# Fitting a nanobody to a helix, a strand and a charged rim

The site on this polymerase nucleotidyl transferase domain-containing protein poses a mixed chemical problem. Greasy side chains lie between a helix and an exposed strand, surrounded by charges of both signs, so a binder must cover the former without stranding the latter. All structures and outcomes here are model predictions, untested by experiment.

Target sequence: MQSCSAFGVDADGLITLPAEPPLQPEYLGVLDGLCASLHAPASPPLHSLYLYGSVARGTARPGVSDLDLCLILQHPATPQQLRHLEQLRQALQARHPRVSKIDFDIGHLAQVLAAENLDSWGYWLKHHCRCLSGEDLRRRFAPFRPSREIALAVNGDFQRVLDDYAERIEGERQPAQILRLQREASRKLIRATHLLRAEQEPSWPHSLDEHVRLFVQRYPDMAVPIAEFRQTAEAGAAASAGFSRRLRQMVQWMAAEHIRPRARN

Starting nanobody: QVQLQESGGGLVQAGGSLRLSCAASGSLSSFLVLGWYRQAPGKQRELVAVILDGETDYADSVKGRFTISRDNAKNTVYLQMDSLRPEDTAVYYCNALRGYKLSDGYWGQGTQVTVSS

Folding the sequences together gives this model.
């Protein structure tokens, strides 16, 4: 039995499910259009459709927030089907300027139910998504417990992704895009510190602040660097000087620490 | 870390041909989806050719005239454009995805193709 002081888990130590507040009225039209288009005969056979991100949580900001969707197809997409879905995404995005970007994260039924994808697709659908249509696959996954395996499956790509952000930031000249990229990179970095969790840690962080808290508890000497990224992760934060250098340094440290033997825990 | 850089654009008369190249700084074999988009002035960006798992598809407007291909040894994606028309005038962008998240991925900076009548 996990301590009742652990956060992000229930009394049995199982990772808590996300809240599903009422969807914001500003998004109902684009969601209706998406559902209608994705079920049209020209579209690939869809098994189920899911919403994640700020729109799913009821915290989206019209004109700023992305619209994030998981499309679970009956079968693997063909290139013809993928091109169709991209045309659909572009057309709906152009029609609905209140979303800054529409994201289609595409999987298929056999893939998302496969045992090797349990800690990635299974965890993601269960703990980050809400079902908009079709048969709700989240009911098919057993409850999840905190584990390094899930953290690895969700954030194991951190070095590649964050190195790419550093390069994109260095090459970007538009101030508004620099700020957006710095914010996105900071958020990804903070979530990726979860790879450095102690194996027996009973808590499961859901927010950026919870991620920082667990990270600093284990690595107090990193409190200042991570606080700087936490500040940059806020909407409206000023451009951060030397950001790409600090990001690369942190990524290199995390990569080295991640593969270090755990005997020192 | 991957950078994509397009080349081969330019001015060509209707009926002519161009071959666009997209050089990748990393291995092309790591990407699941490779594509060419185009964007004419005042138009939205359009996916005109795609490779997924060795299979290809094309927009109806370019089918039979454009051919997408890849050369893993040279880490390069190509778009062979034949029988060019003035309506093919656009900035052409290379795109590469490691997975199926269509709005994300790596983009080149674009190369201008102008087809005069």
């Amino acid at each position: 039995m996990q301590s009742c002081s652990a956060f992000g888990v229930d009394a049995d130590g199982l990772i808590t499910l996300p809240a599903e507040p009422p969807l914001q009225p500003e998004y109902l039209g684009v969601l209706d259009g998406l559902c209608a288009s994705l079920h049209a005969p020209a579209s690939p056979p869809l098994h189920s459709l899911y919403l994640y991100g700020s729109v799913a949580r009821g915290t989206a900001r019209p004109g700023v927030s992305d619209l994030d969707l998981c499309l679970i197809l009956q079968h693997p997409a063909t290139p013809q089907q993928l091109r169709h879905l991209e045309q659909l995404r572009q057309a709906l995005q152009a029609r609905h300027p209140r979303v800054s970007k529409i994201d289609f994260d595409i999987g298929h039924l056999a893939q998302v139910l496969a045992a090797e994808n349990l800690d990635s697709w299974g965890y993601w659908l269960k703990h980050h998504c809400r079902c908009l249509s079709g048969e709700d696959l989240r009911r098919r996954f057993a409850p999840f417990r905190p584990s390094r395996e899930i953290a690895l499956a969700v954030n194991g790509d951190f070095q590649r992704v964050l190195d790419d952000y550093a390069e994109r930031i260095e090459g970007e000249r538009q101030p508004a895009q620099i700020l957006r990229l710095q914010r996105e990179a900071s958020r990804k970095l903070i979530r990726a510190t979860h790879l450095l969790r102690a194996e027996q840690e009973p808590s499961w962080p859901h927010s950026l602040d919870e991620h920082v808290r667990l990270f600093v508890q284990r690595y107090p000497d990193m409190a200042v660097p991570i606080a700087e990224f936490r500040q940059t992760a806020e909407a409206g934060a000023a451009a951060s000087a030397g950001f790409s250098r600090r990001l690369r340094q942190m990524v290199q440290w995390m990569a080295a620490e991640h593969i270090r033997p755990r005997a020192r825990n | 870390q991957v950078q994509l850089q397009e080349s081969g654009g330019g001015l060509v008369q209707a009926g002519g041909s161009l071959r666009l190249s997209c050089a990748a700084s990393g291995s092309l074999s790591s990407f699941l989806v490779l594509g060419w988009y185009r964007q004419a002035p005042g138009k939205q960006r359009e996916l005109v050719a795609v490779i997924l798992d060795g299979e290809t598809d094309y927009a109806d407007s370019v089918k039979g005239r454009f051919t997408i291909s890849r050369d893993n040894a040279k880490n390069t994606v190509y778009l062979q454009m034949d029988s060019l028309r003035p309506e093919d005038t656009a900035v052409y962008y290379c795109n590469a995805l490691r997975g199926y998240k269509l709005s994300d991925g790596y983009w080149g900076q674009g190369t201008q193709v102008t087809v005069s009548s």

Numbering runs sequentially along each chain, not by an antibody scheme. Each mutant is built on and compared with the baseline, the best design so far.

## CDR1 and the flanks of CDR3

The predicted consequence of L28I is preserved binding. Neither leucine nor isoleucine at this CDR1 position touches the target steadily, so the swap has little to act on. The baseline stays.

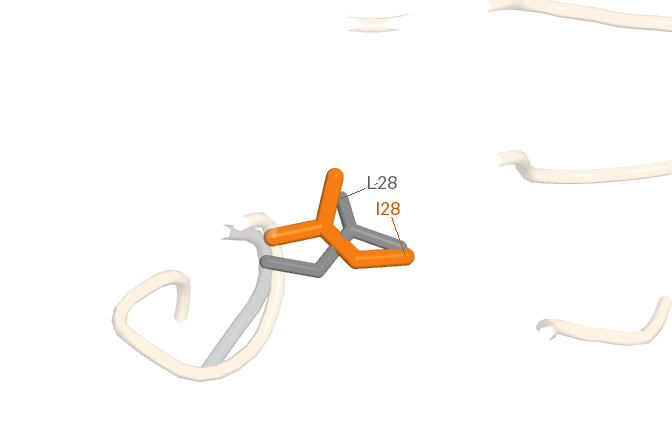
L28I, with no target residue near enough to draw; close-ups show old side chains in gray, new ones in orange and target residues in blue. These views use one predicted model apiece and draw its polar contacts as dashes; some don't hold up in repeat predictions, and the text doesn't count them.

With L97M, predicted binding comes out far weaker, and the model cannot place the nanobody reliably. L97, early in CDR3, has no steady target contact, so contacts do not explain the loss. It may support the loop's shape, and it stays.

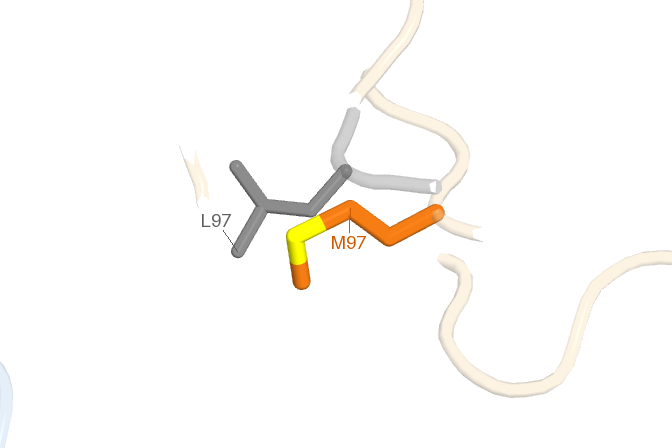
L97M, with no target residue close enough to show.

The model suggests that V33T, Y58L and Y106F together leave affinity far lower, with no dependable pose. In the baseline, CDR1's V33 rests on target L82, CDR2's Y58 hydrogen-bonds through its backbone to target R83, and CDR3's Y106 lies against target D164. Threonine would bring a polar group to a greasy contact, but no single substitution can be blamed. All are dropped.

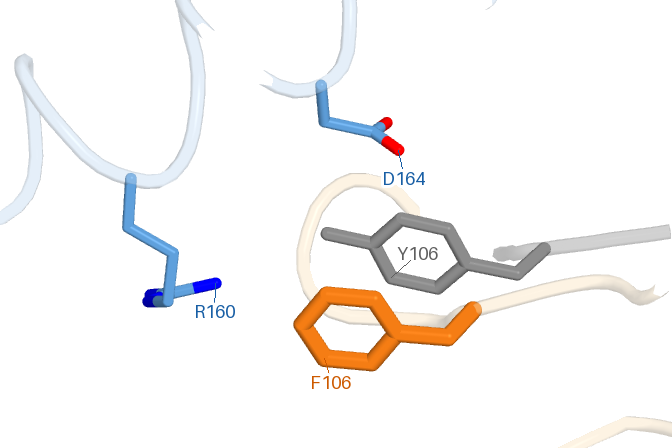
Y106F beside target R160 and D164.

## The charged contacts

Combining E55D, R98W and K101I has the predicted consequence of weakened binding. In CDR2, D55 still meets target P79. In CDR3, W98 keeps the contact with target R160 while removing a clash of like charges. I101 touches target D105, where the lysine touched target D103, and binder S103 stops packing on D103. Losing a positive charge near these aspartates may outweigh any relief at position 98, though the effects cannot be separated. The baseline stands.

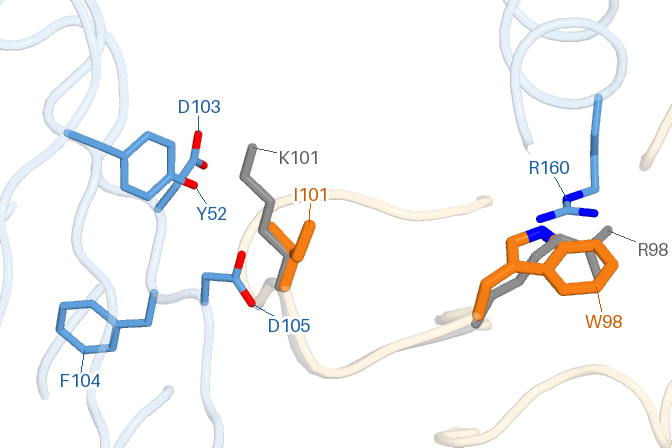
K101I and R98W with target Y52, D103, F104, D105 and R160.

With D57E, computed binding is far weaker, and no convincing complex forms. CDR2's D57 sits against target P79 and Q80 and forms a salt bridge with target R83. Glutamate has the same charge but an extra methylene, which suggests that reach matters here. D57 is retained.

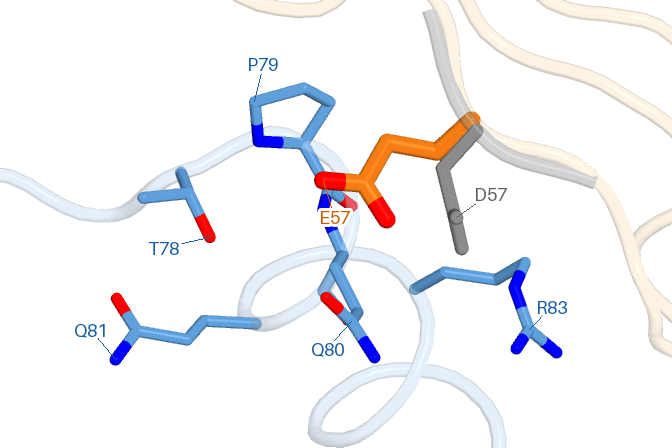
D57E laid onto the earlier pose, with target T78, P79, Q80, Q81 and R83.

The model suggests that Y106F alone leaves affinity about where it was. The ring still meets target D164 and now touches target R168. Binder R98 and D104 gain salt bridges to D164 and R168 respectively, while binder Y100 loses its backbone bond to target I106. The hydroxyl seems dispensable, so the earlier triple mutant probably suffers from V33T, Y58L or the combination. The baseline is unchanged.

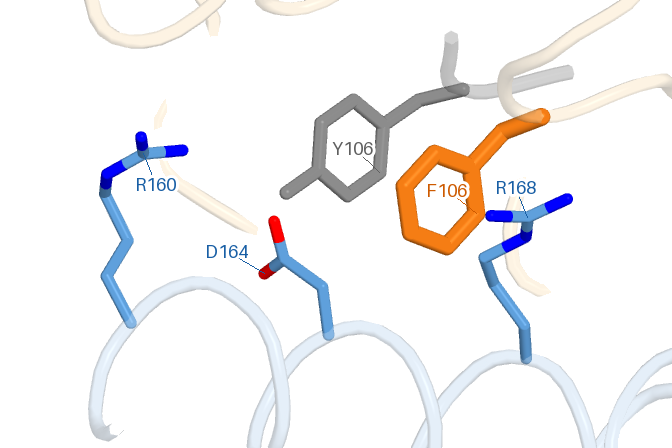
Y106F among target R160, D164 and R168.

## CDR3 and the supporting loops

For L102I, the expected consequence is greatly weakened binding, without a trustworthy pose. Binder L102 nestles among target L82, L85, E86, F104 and I106, and its backbone pairs with that of F104. Isoleucine is similarly greasy but branches nearer the backbone, and may fit this pocket poorly. Leucine stays.

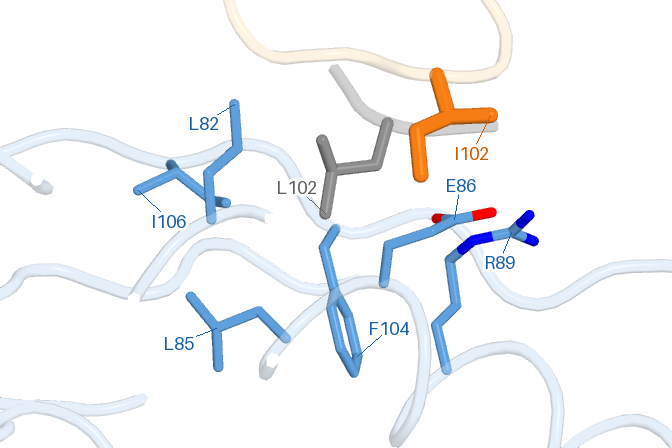
L102I overlaid on the earlier pose, amid target L82, L85, E86, R89, F104 and I106.

With L28I, L32K and Y106D, predicted binding comes out stronger, and this mutant becomes the baseline. Neither CDR1 position touches the target steadily, before or after. D106 gives up the tyrosine's contact with target D164 and forms salt bridges to target R168 and R180.

Nearby, binder D104 engages target R89 and Q93, binder K101 reaches target D105, and binder S103 loses its packing on target R89, K101 and D103. Placing an acid beside arginines is the likeliest source of the gain, but neither Y106D nor L32K is tested alone.

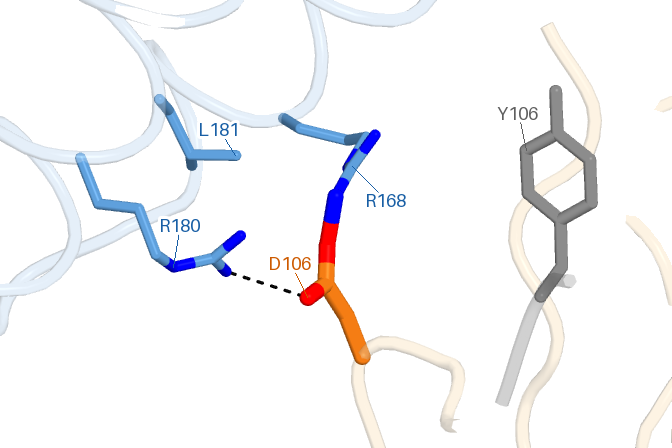
Y106D near target R168, R180 and L181, with the old binder laid onto the new pose.

The model suggests that Y58W leaves affinity far lower than before. The backbone hydrogen bond to target R83 survives, so the contacts offer no explanation. The larger ring might disturb the nanobody's own packing around CDR2. Y58 is kept.

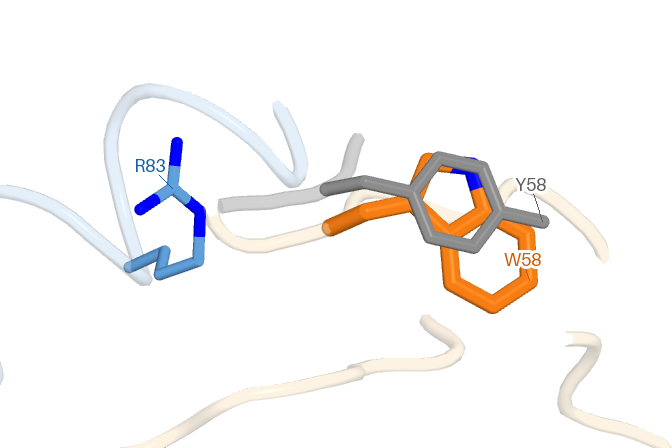
Y58W next to target R83.

The predicted consequence of S103G is strengthened binding, and it is carried forward. Serine's hydrogen bond to target D103 gives way to a bond from the glycine backbone to target K101. Binder D104 also loses its links to target R89 and Q93. The gain despite these losses suggests that a small, flexible residue lets CDR3 settle against the strand.

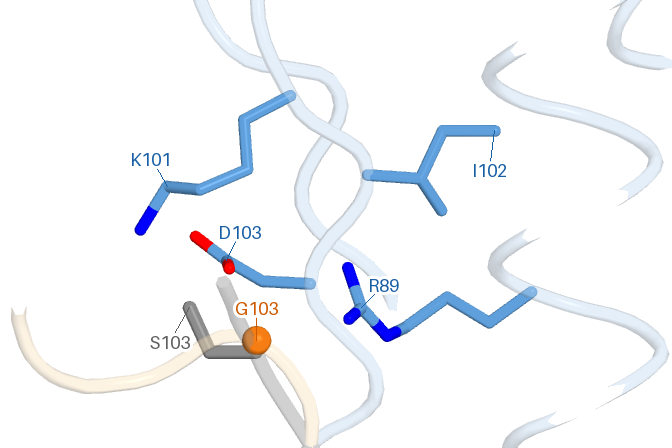
S103G with target R89, K101, I102 and D103.

With A59T, computed binding is about equal to the baseline. Both residues only graze target R83 from the edge of CDR2, so the added hydroxyl appears to offer little. Alanine remains.

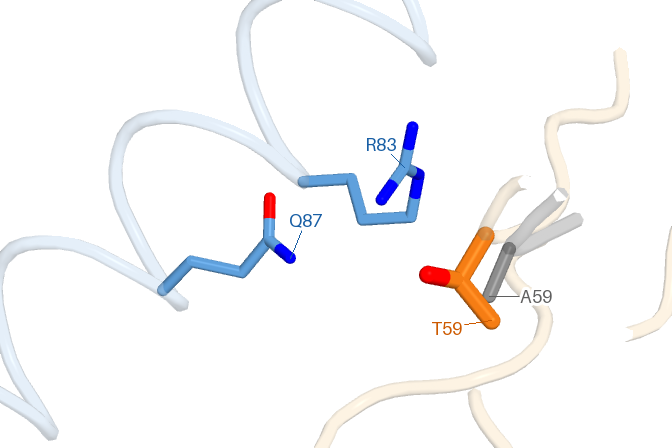
A59T near target R83 and Q87.

## The helix face and the strand edge

The model suggests that L102I, tried on the current baseline, leaves affinity far lower. This time a pose emerges, and isoleucine keeps all of leucine's partners. However, binder G103 loses its bond to target K101, while framework R45 gains a backbone bond to target Q90. Branching near the backbone may shift the neighbouring loop even with the pocket occupied. The substitution is discarded.

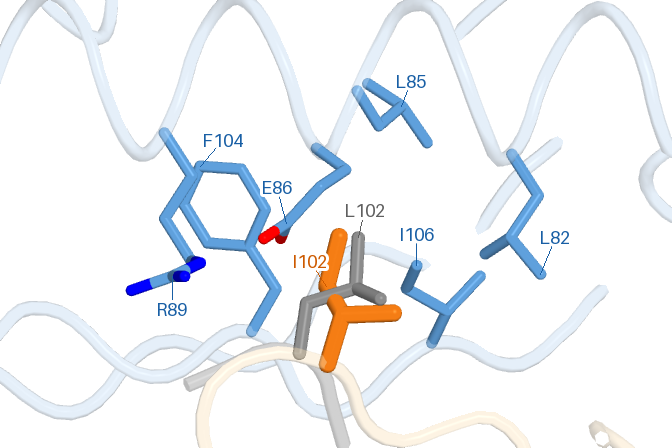
L102I surrounded by target L82, L85, E86, R89, F104 and I106.

Repeating D57E on this baseline has the predicted consequence of much weaker binding. Glutamate still touches target P79 and Q80, but the salt bridge to target R83 is gone, and binder L52 loses contact with target T78. This supports the inference that aspartate's shorter chain positions the charge better. D57 stays.

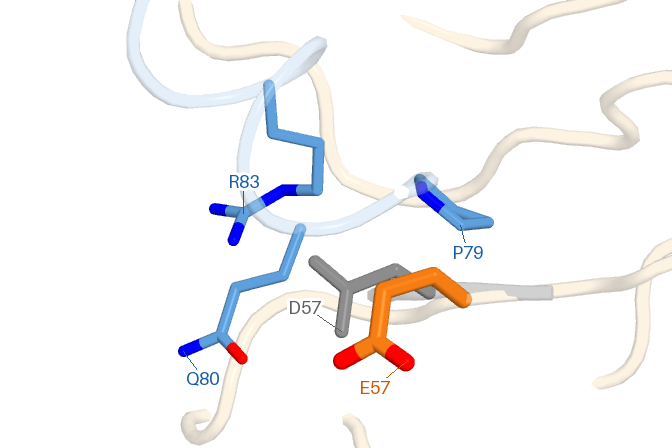
D57E with target P79, Q80 and R83.

With V33T, L102Y and G103E, predicted binding comes out far weaker, and the pose is uncertain. These substitutions alter the binder's contact with target L82, its pocket-filling leucine and the glycine bonded to target K101. Added polarity or bulk could hurt at any of them, so the cause is unresolved. None is kept.

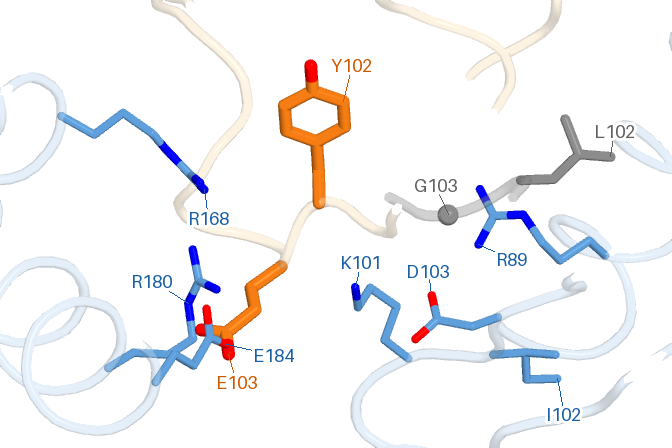
L102Y and G103E placed on the earlier pose, with target R89, K101, I102, D103, R168, R180 and E184.

The model suggests that G103Y alone leaves affinity far lower, with no reliable placement. Glycine's backbone approaches target K101 closely enough to hydrogen-bond, and a large ring probably obstructs that approach. This fits the predicted order of glycine, then serine, then tyrosine. G103 remains.

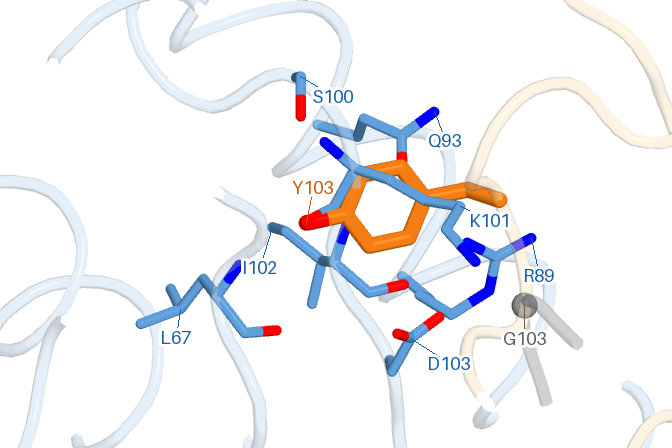
G103Y superimposed on the earlier pose, near target R89, Q93, K101, I102 and D103.

The expected consequence of Y100L is strengthened binding, and it is adopted. Leucine keeps this CDR3 position's packing and backbone pairing with target I106 and also reaches target L82, while binder L52 picks up target A77. A compact aliphatic side chain seems to suit the space between helix and strand better than tyrosine.

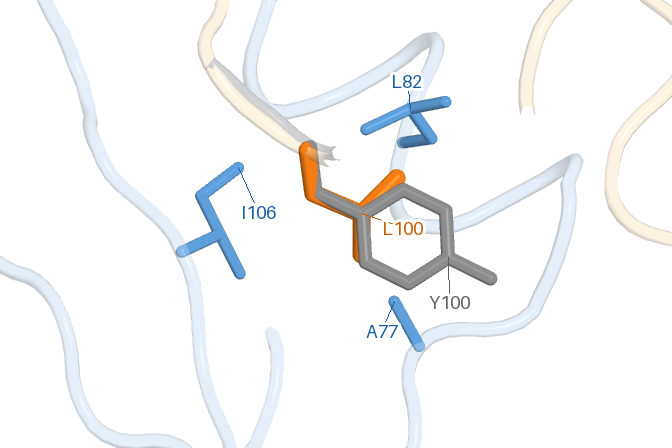
Y100L with target A77, L82 and I106.

## What this target wants

The best design overall carries L28I, L32K, Y100L, S103G and Y106D. It is predicted to bind far better than the starting nanobody, and its interface is modelled with confidence.

Final nanobody: QVQLQESGGGLVQAGGSLRLSCAASGSISSFKVLGWYRQAPGKQRELVAVILDGETDYADSVKGRFTISRDNAKNTVYLQMDSLRPEDTAVYYCNALRGLKLGDGDWGQGTQVTVSS

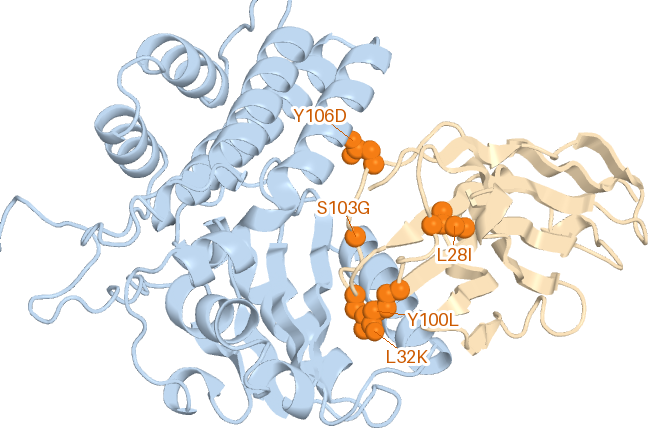
The final complex, with the target pale blue, the binder pale orange and side chains that differ from the start as orange spheres.

The predictions favor a CDR3 that pairs its backbone with the target strand, with leucines at binder positions 100 and 102 covering the greasy patch around target L82 and I106. They favor glycine at binder 103, aspartate at 57 for target R83, and probably aspartate at 106 for target R168 and R180. Binder V33, Y37, L47, V50 and L52 complete the contact with the helix, though none is varied alone.

They disfavor isoleucine at binder 102, a bulky ring at 103 and a longer acid at 57. They also favor keeping L97 and Y58, where even modest substitutions carry a large predicted cost that the contacts do not explain.